# Design review: a nanobody against a HicB family antitoxin

The target was a type II toxin-antitoxin system HicB family antitoxin from Hyphomicrobiales.

Target sequence: MDYPIVIAPLSEDDGGGYVALAPDLLGCMSDGETPGEAAVAIQRAIEEWIDLAKRRGMDVPAPGSASKRQAAEKATLLKELRAVATSIDAVEARVDAVERMVREIEEKIEHVGAWERFAVLAGVPAARETVRDKHPS

Starting nanobody, numbered sequentially along the chain: QVQLQESGGGLVQPGGSLRLSCAASGFLFQFLFFRWYRQAPGEEREFVAFIRGSGGKTNYADSVKGRFTISRDNGKNTLYLQMNSLKPEDTAVYFCVAKAPLYPPSWGQGTQVTVSS

Computed backbone of the complex, before any changes:
Amino acid sequence: MDYPIVIAPLSEDDGGGYVALAPDLLGCMSDGETPGEAAVAIQRAIEEWIDLAKRRGMDVPAPGSASKRQAAEKATLLKELRAVATSIDAVEARVDAVERMVREIEEKIEHVGAWERFAVLAGVPAARETVRDKHPS
Amino acid sequence: QVQLQESGGGLVQPGGSLRLSCAASGFLFQFLFFRWYRQAPGEEREFVAFIRGSGGKTNYADSVKGRFTISRDNGKNTLYLQMNSLKPEDTAVYFCVAKAPLYPPSWGQGTQVTVSS
Repeated sequence: MDYPIVIAPLSEDDGGGYVALAPDLLGCMSDGETPGEAAVAIQRAIEEWIDLAKRRGMDVPAPGSASKRQAAEKATLLKELRAVATSIDAVEARVDAVERMVREIEEKIEHVGAWERFAVLAGVPAARETVRDKHPS
Repeated sequence: QVQLQESGGGLVQPGGSLRLSCAASGFLFQFLFFRWYRQAPGEEREFVAFIRGSGGKTNYADSVKGRFTISRDNGKNTLYLQMNSLKPEDTAVYFCVAKAPLYPPSWGQGTQVTVSS
């Protein structure tokens, strides 16, 4: 099985030369003074990584598995973001309902005052009635 | 994920020696590049030494060349810094750092070295 490799120059701070790594095999890397030397060295490092993983009873990732893992992580994040958005929508709906309830109570309070004043003038026990009004925005 | 733990720090007289150790937990010590950094109070972190994985190539800050030696024992998953001819200027917290060029570095917690009469 051919594992994809990445070869990149090393900075002077890292000692110069070139690094090679196998993205599917976490932490599998080697180095050399030239890109060709690094490319040869990484093949042996891949064999050593796989042997070490097998001796420890670890699964050996398949070639190309790093790209599949990144896609799965992105899909999980998108699912979680959608769940958060849905929860925000539900909270907004609850706030709107509470605002309507408060407005209706305020209207009833004003209407009760008007009915009570009318009933006193007319000599009739107060009968309460709700007057609906639109919420101010 | 690599966890790093430094040890071997302490108080030493000028001219003395210490050997710092950095024990690494984790699967892949032999493939990692390692560095030592240090930080004195009120100063920025300063590079001290580097060891590359294959071939064992090393590099040192000018201030420590000839006095400090970085090494690794892959069988023990341990990085070392041998510090000789210590000076008061070497007083600092010393950190080991594991680095793969395309990945974020992993830092140890640090060990204090104090060089004083």

Every structure and outcome here is a computed prediction, not a laboratory measurement.

## 1. Binder positions 27, 31 and 103

For the mutant with histidine in place of Phe27, tyrosine in place of Phe31 and leucine in place of Tyr103, predicted affinity held steady. In CDR1, His27 traded nonpolar contacts around the target's Trp49 for a hydrogen bond to its Arg56, while Tyr31 left the target's Glu48 and reached Gly27, Cys28 and Met29. Leu103 made no lasting contact. Gains and losses may have cancelled, and the starting sequence remained the working design.

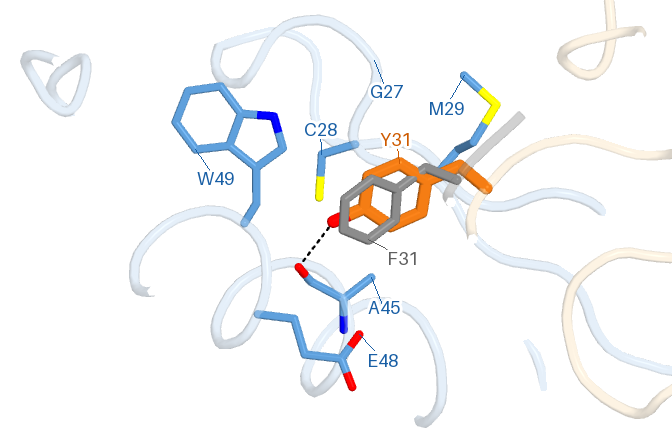
Tyrosine (orange) in place of binder Phe31 (gray), with target residues including Met29, Ala45, Glu48 and Trp49 (blue). The close-ups each come from a single predicted structure, whose polar contacts are dashed; a bond that most other predictions lack is treated as absent in the text.

## 2. Binder position 101

Tyrosine in place of Pro101 was expected to improve binding. This CDR3 proline had touched only the target's Val19, whereas tyrosine also reached Leu21. The larger ring probably covered these nonpolar strand residues better, although binder Ala100 lost its contact with the target's Met29. This mutant became the working design.

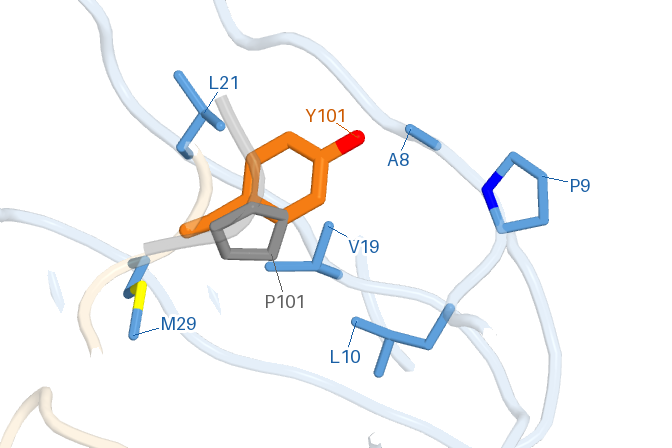
Tyrosine in place of binder Pro101, with target Leu10, Val19, Leu21 and Met29.

## 3. Binder positions 28, 33 and 105

Carrying phenylalanine in place of Leu28, tryptophan in place of Phe33 and aspartate in place of Pro105, the binder formed a stronger predicted interaction than the working design. Leu28 had touched the target's Gly27. Phe28 instead lay against Trp49, Leu52, Ala53 and Arg56 of the target helix and nearby Met58, while binder Phe27 moved over to target Leu26 and Gly27.

Trp33 kept the target's Leu10, Met29 and Asp31 and added Val19 and Ser30, and Asp105 made no lasting contact. Broader aromatic coverage plausibly helped, but no edit could be credited alone. All three were carried forward.

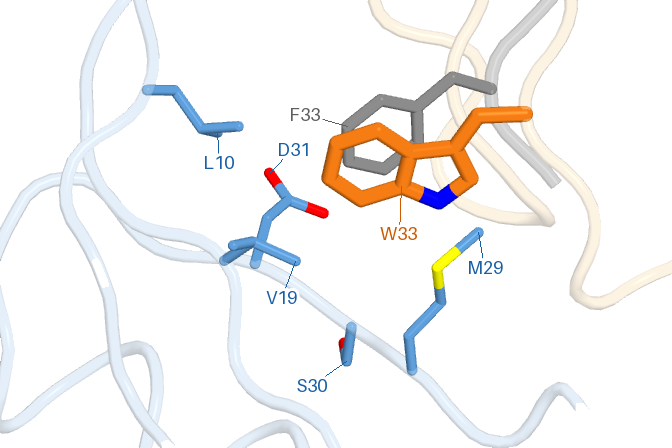
Tryptophan in place of binder Phe33, with target Leu10, Val19, Met29, Ser30 and Asp31.

## 4. Binder positions 27, 28 and 100

Introduced together, serine in place of Phe27, leucine in place of Phe28 and tryptophan in place of Ala100 severely compromised predicted affinity. Leu28 retained only the target's Trp49, and Ser27 merely grazed its Arg56 and Met58. Trp100 took over target Leu26 and Gly27, which apparently did not make up for the exposed helix. The edits were dropped.

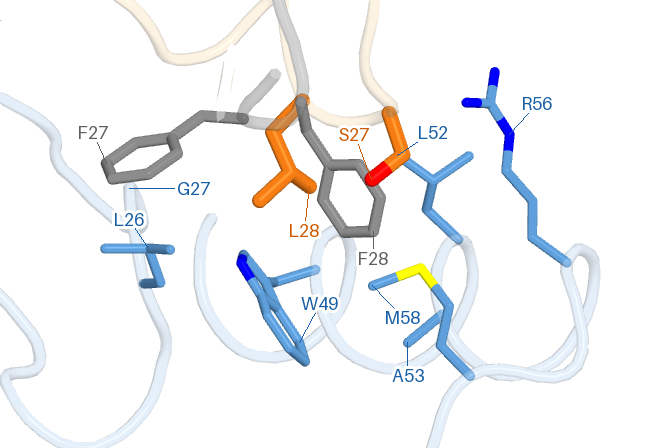
Leucine in place of binder Phe28 and serine in place of Phe27, with target Leu26, Trp49, Leu52, Arg56 and Met58.

## 5. Binder positions 28, 50 and 101

Applied to the working design, valine in place of Phe28, glycine in place of Phe50 and glutamate in place of Tyr101 strongly disfavored binding in the model. Val28 hardly reached the target's Trp49, and Gly50 in CDR2 lost the contact with its Asp14. In the working design, Tyr101 lay against target Leu10, Leu21 and Met29 and hydrogen-bonded to Asp14, but Glu101 kept only Leu21. Removing three rings and putting a charge by a nonpolar surface could each have hurt. None was kept.

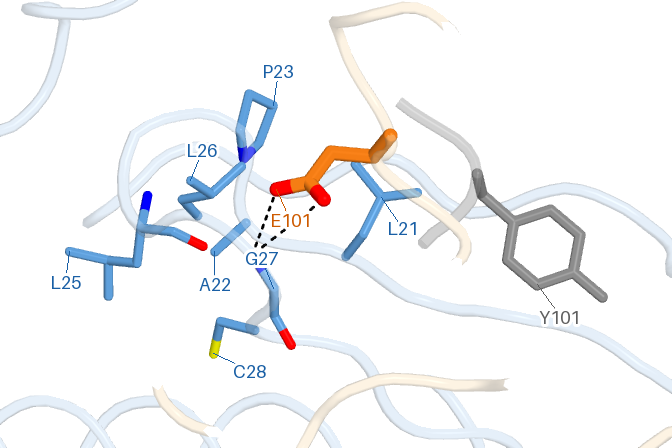
Glutamate in place of binder Tyr101, with target Leu21, Pro23, Leu25 and Leu26.

## 6. Binder positions 28, 33 and 102

Proline in place of Phe28, phenylalanine in place of Trp33 and glycine in place of Leu102 made the nanobody a much poorer predicted binder. Pro28 touched only the target's Leu52, and Gly102 gave up its Leu21 and Pro23. Phe33 lost just target Ser30, suggesting that more of the cost lay at the other two positions. The working design stayed as it was.

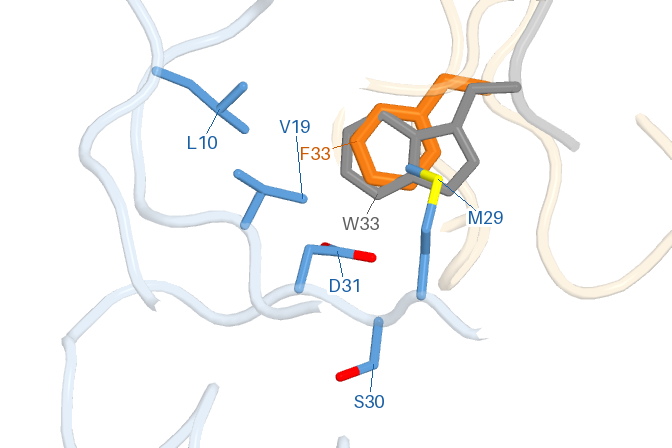
Phenylalanine in place of binder Trp33, with target Leu10, Val19, Met29, Ser30 and Asp31.

## 7. Binder position 52

With histidine in place of Arg52, predicted affinity declined. This CDR2 arginine had formed a salt bridge with the target's Asp31 and hydrogen bonds to the backbone of its Asp14 and Gly16. Histidine still hydrogen-bonded to Asp31 and the Asp14 backbone, but lost the salt bridge and Gly16. A shorter, mostly neutral side chain probably suited this acidic region less well, and Arg52 stayed.

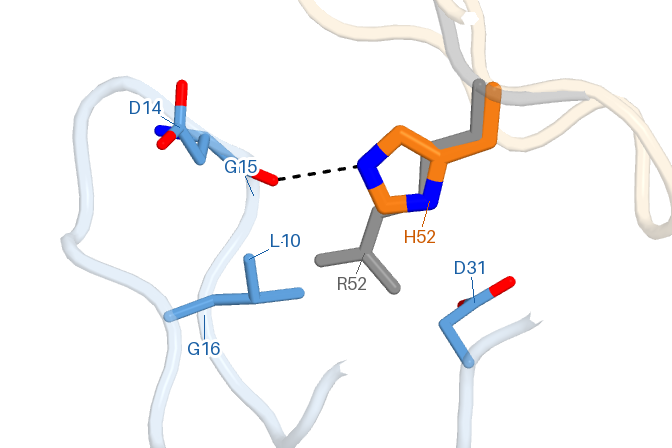
Histidine in place of binder Arg52, with target Asp14, Gly16 and Asp31.

## 8. Binder position 31

On its own, tyrosine in place of Phe31 was expected to weaken binding. Phenylalanine had rested against Ala45, Glu48 and Trp49 of the target helix, and tyrosine kept only Trp49. The hydroxyl may have displaced the ring, a cost that other edits or the different background could have masked in the first mutant. Phe31 was retained.

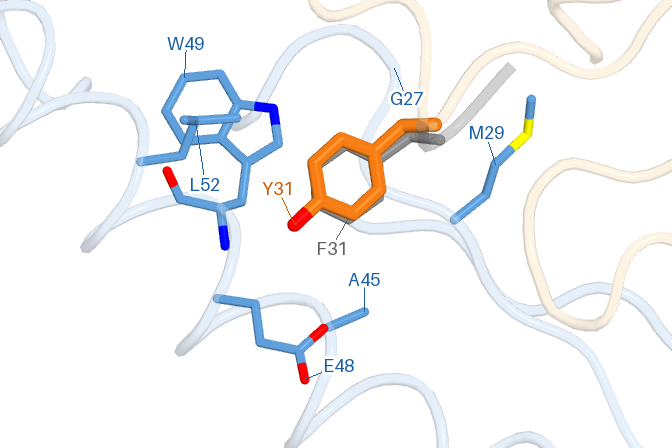
Tyrosine in place of binder Phe31, with target Ala45, Glu48 and Trp49.

## 9. Binder position 59

Carrying serine in place of Asn59, the binder about matched the working design in predicted strength. The CDR2 asparagine had hydrogen-bonded to the backbone of the target's Glu12, while serine only brushed its Asp13. That bond seemed to contribute little, and the edit was not adopted.

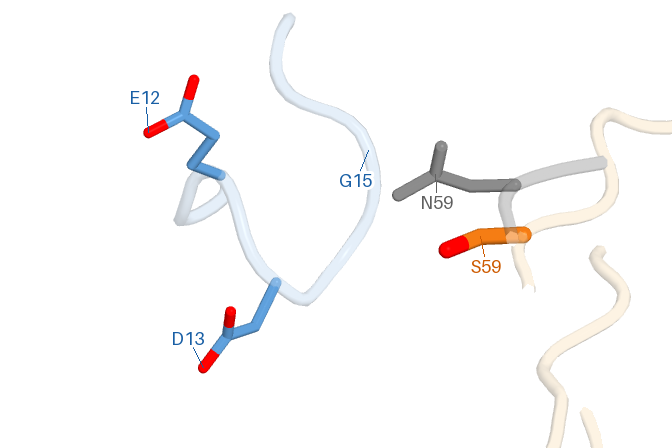
Serine in place of binder Asn59, with target Glu12, Asp13 and Gly15.

## 10. Binder position 59

Glycine in place of Asn59 conserved predicted affinity. The position lost all lasting contact, and binder Lys57 lost a salt bridge to the target's Glu33, while binder Phe50 gained target Gly15. As with serine, the side chain here appeared dispensable. Asn59 remained.

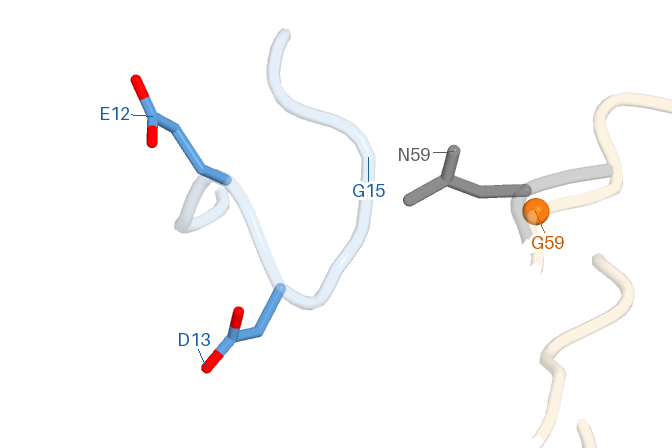
Glycine in place of binder Asn59, with target Glu12, Asp13 and Gly15.

## 11. Binder position 28

Tryptophan in place of Phe28 disfavored binding in the prediction. Both rings touched the target's Trp49, Leu52, Ala53, Arg56 and Met58, so the contacts did not explain the decline. The bulkier indole may simply have fitted less well. Phe28 was kept.

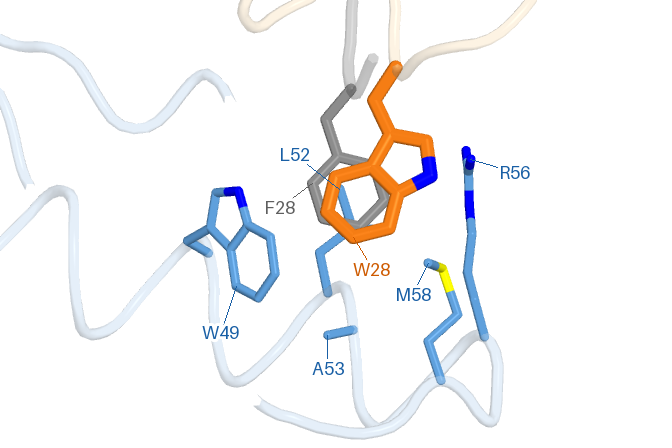
Tryptophan in place of binder Phe28, with target Trp49, Leu52, Ala53, Arg56 and Met58.

## 12. Binder positions 27, 31 and 101

Relative to the working design, arginine in place of Phe27, tryptophan in place of Phe31 and asparagine in place of Tyr101 gave a far poorer predicted binder. Arg27 left the target's Leu26 and Gly27 for Met58. Trp31 lost target Ala45 and spread to Gly27 and Leu52, perhaps crowding binder Phe28, which lost Leu52, Ala53 and Arg56. Asn101 gained hydrogen bonds to the target backbone at Ala22 and Leu25 but lost Leu10 and Asp14. The edits were discarded.

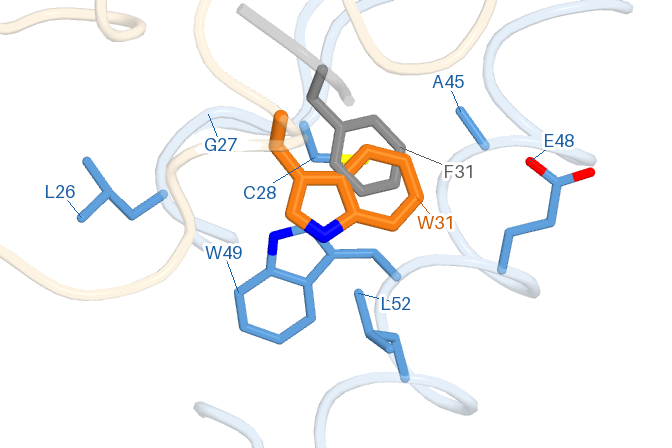
Tryptophan in place of binder Phe31, with target Gly27, Ala45, Glu48, Trp49 and Leu52.

## 13. Binder position 101

For the mutant with only asparagine in place of Tyr101, predicted affinity fell. Asparagine still touched the target's Leu21 and Met29 but lost Leu10 and the hydrogen bond to Asp14, probably for lack of reach. The drop was smaller than in the previous mutant, suggesting that the CDR1 edits there had added to the cost. Tyr101 stayed.

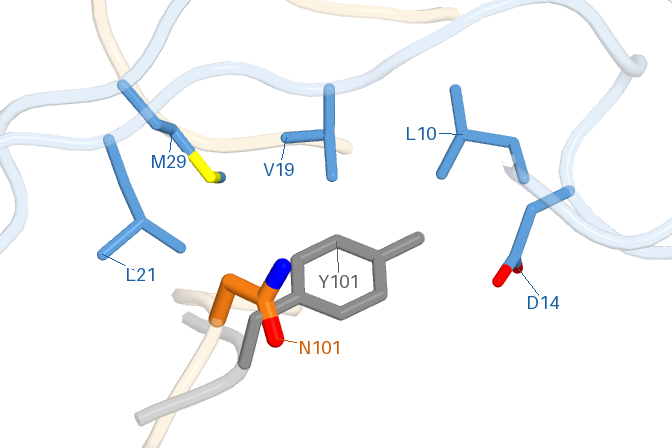
Asparagine in place of binder Tyr101, with target Leu10, Asp14, Leu21 and Met29.

## 14. Binder position 27

Tyrosine in place of Phe27 was expected to leave binding as it was. The ring stayed against the target's Leu26 and lost Gly27. With binder Phe28 covering the helix, this position seemed peripheral enough to accept a hydroxyl. The working design did not change.

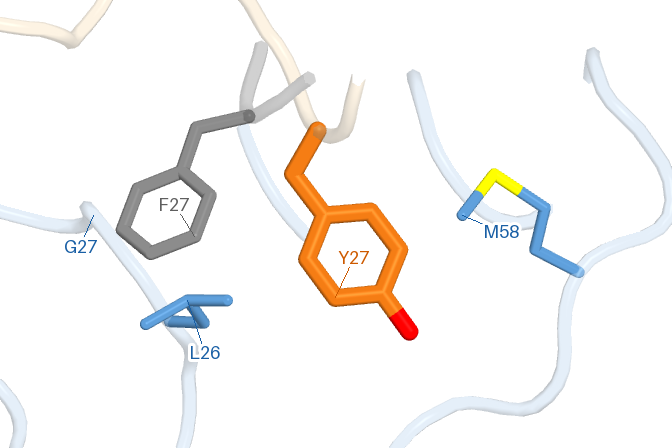
Tyrosine in place of binder Phe27, with target Leu26, Gly27 and Met58.

## 15. Binder position 32

Carrying alanine in place of Leu32, the binder formed a stronger predicted interaction than the working design. This CDR1 leucine had only grazed the target's Met29, and alanine made no lasting contact. Binder Tyr101 gained target Val19, while binder Phe27 and Tyr103 lost target Gly27 and Leu26, respectively. The contacts offered no clear explanation, though less bulk may have let the loops settle differently. This mutant became the working design.

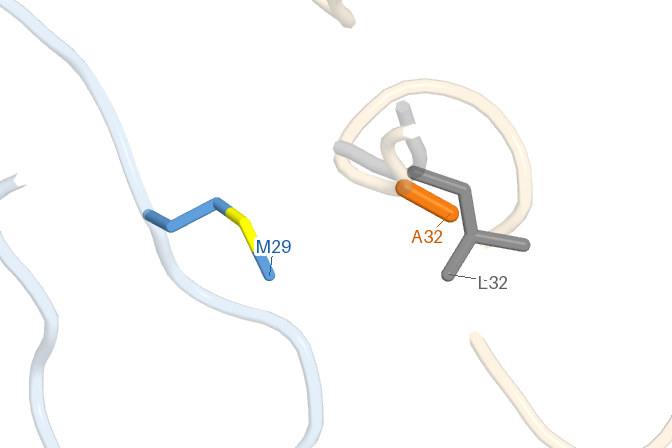
Alanine in place of binder Leu32, with target Met29.

## 16. Binder position 100

Introduced into CDR3, leucine in place of Ala100 compromised predicted affinity. Alanine had skimmed the target's Leu21, and leucine skimmed Leu26, Gly27 and Met29 as well, without settling against any. Binder Tyr103 regained target Leu26, and binder Asn59 lost its nonpolar contact with target Asp13. The cause was unclear, but the added bulk brought no firm contact of its own. Ala100 was retained.

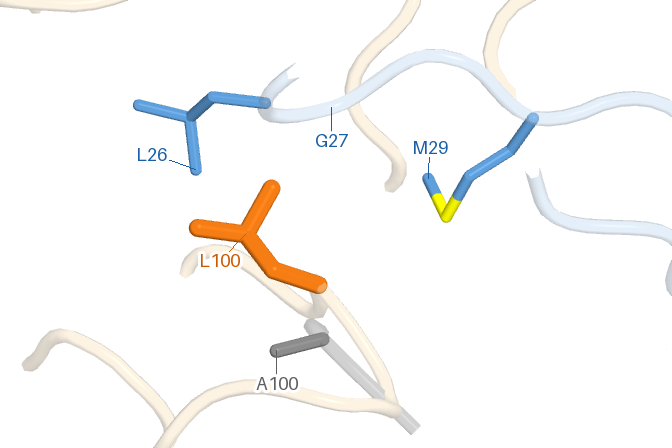
Leucine in place of binder Ala100, with target Leu26, Gly27 and Met29.

## The final design

The best design was mutant 15, which differed from the start by Phe28, Ala32, Trp33, Tyr101 and Asp105. It was predicted to bind far better than the start, and confidence in its modelled interface was moderate.

Final sequence: QVQLQESGGGLVQPGGSLRLSCAASGFFFQFAWFRWYRQAPGEEREFVAFIRGSGGKTNYADSVKGRFTISRDNGKNTLYLQMNSLKPEDTAVYFCVAKAYLYPDSWGQGTQVTVSS

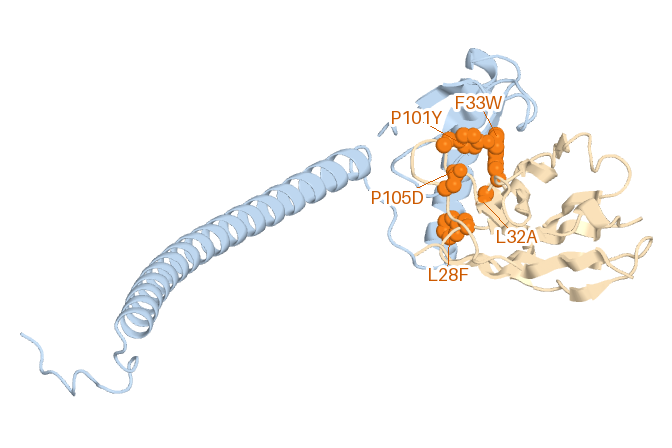
The final complex, with the target pale blue, the binder pale orange and the side chains that differ from the start as orange spheres.

## What this target wants from a binder

The predictions favored aromatic cover on two target surfaces. On the helix around Trp49, phenylalanine was preferred at binder positions 28 and 31, over tryptophan at 28 and tyrosine at 31. Smaller residues at 28 appeared in several much weaker mutants, though always alongside other edits. On the strand surface around Val19, Leu21 and Met29, binder Tyr101 outperformed proline and asparagine, offering a broad ring and a hydrogen bond to target Asp14. Binder Trp33 covered the adjoining area, but its contribution was never isolated.

Beside these surfaces, the models favored positive charge facing the target's aspartates. Binder Arg52 paired with target Asp31 and was preferred to histidine, while binder Arg35 paired with target Asp14 and was never varied.

Elsewhere, the predictions favored alanine over leucine at binder positions 32 and 100, and tolerated tyrosine at 27 and serine or glycine at 59. They argued against stripping aromatic cover from either surface, removing the charge at 52, or adding bulk that makes no firm new contact.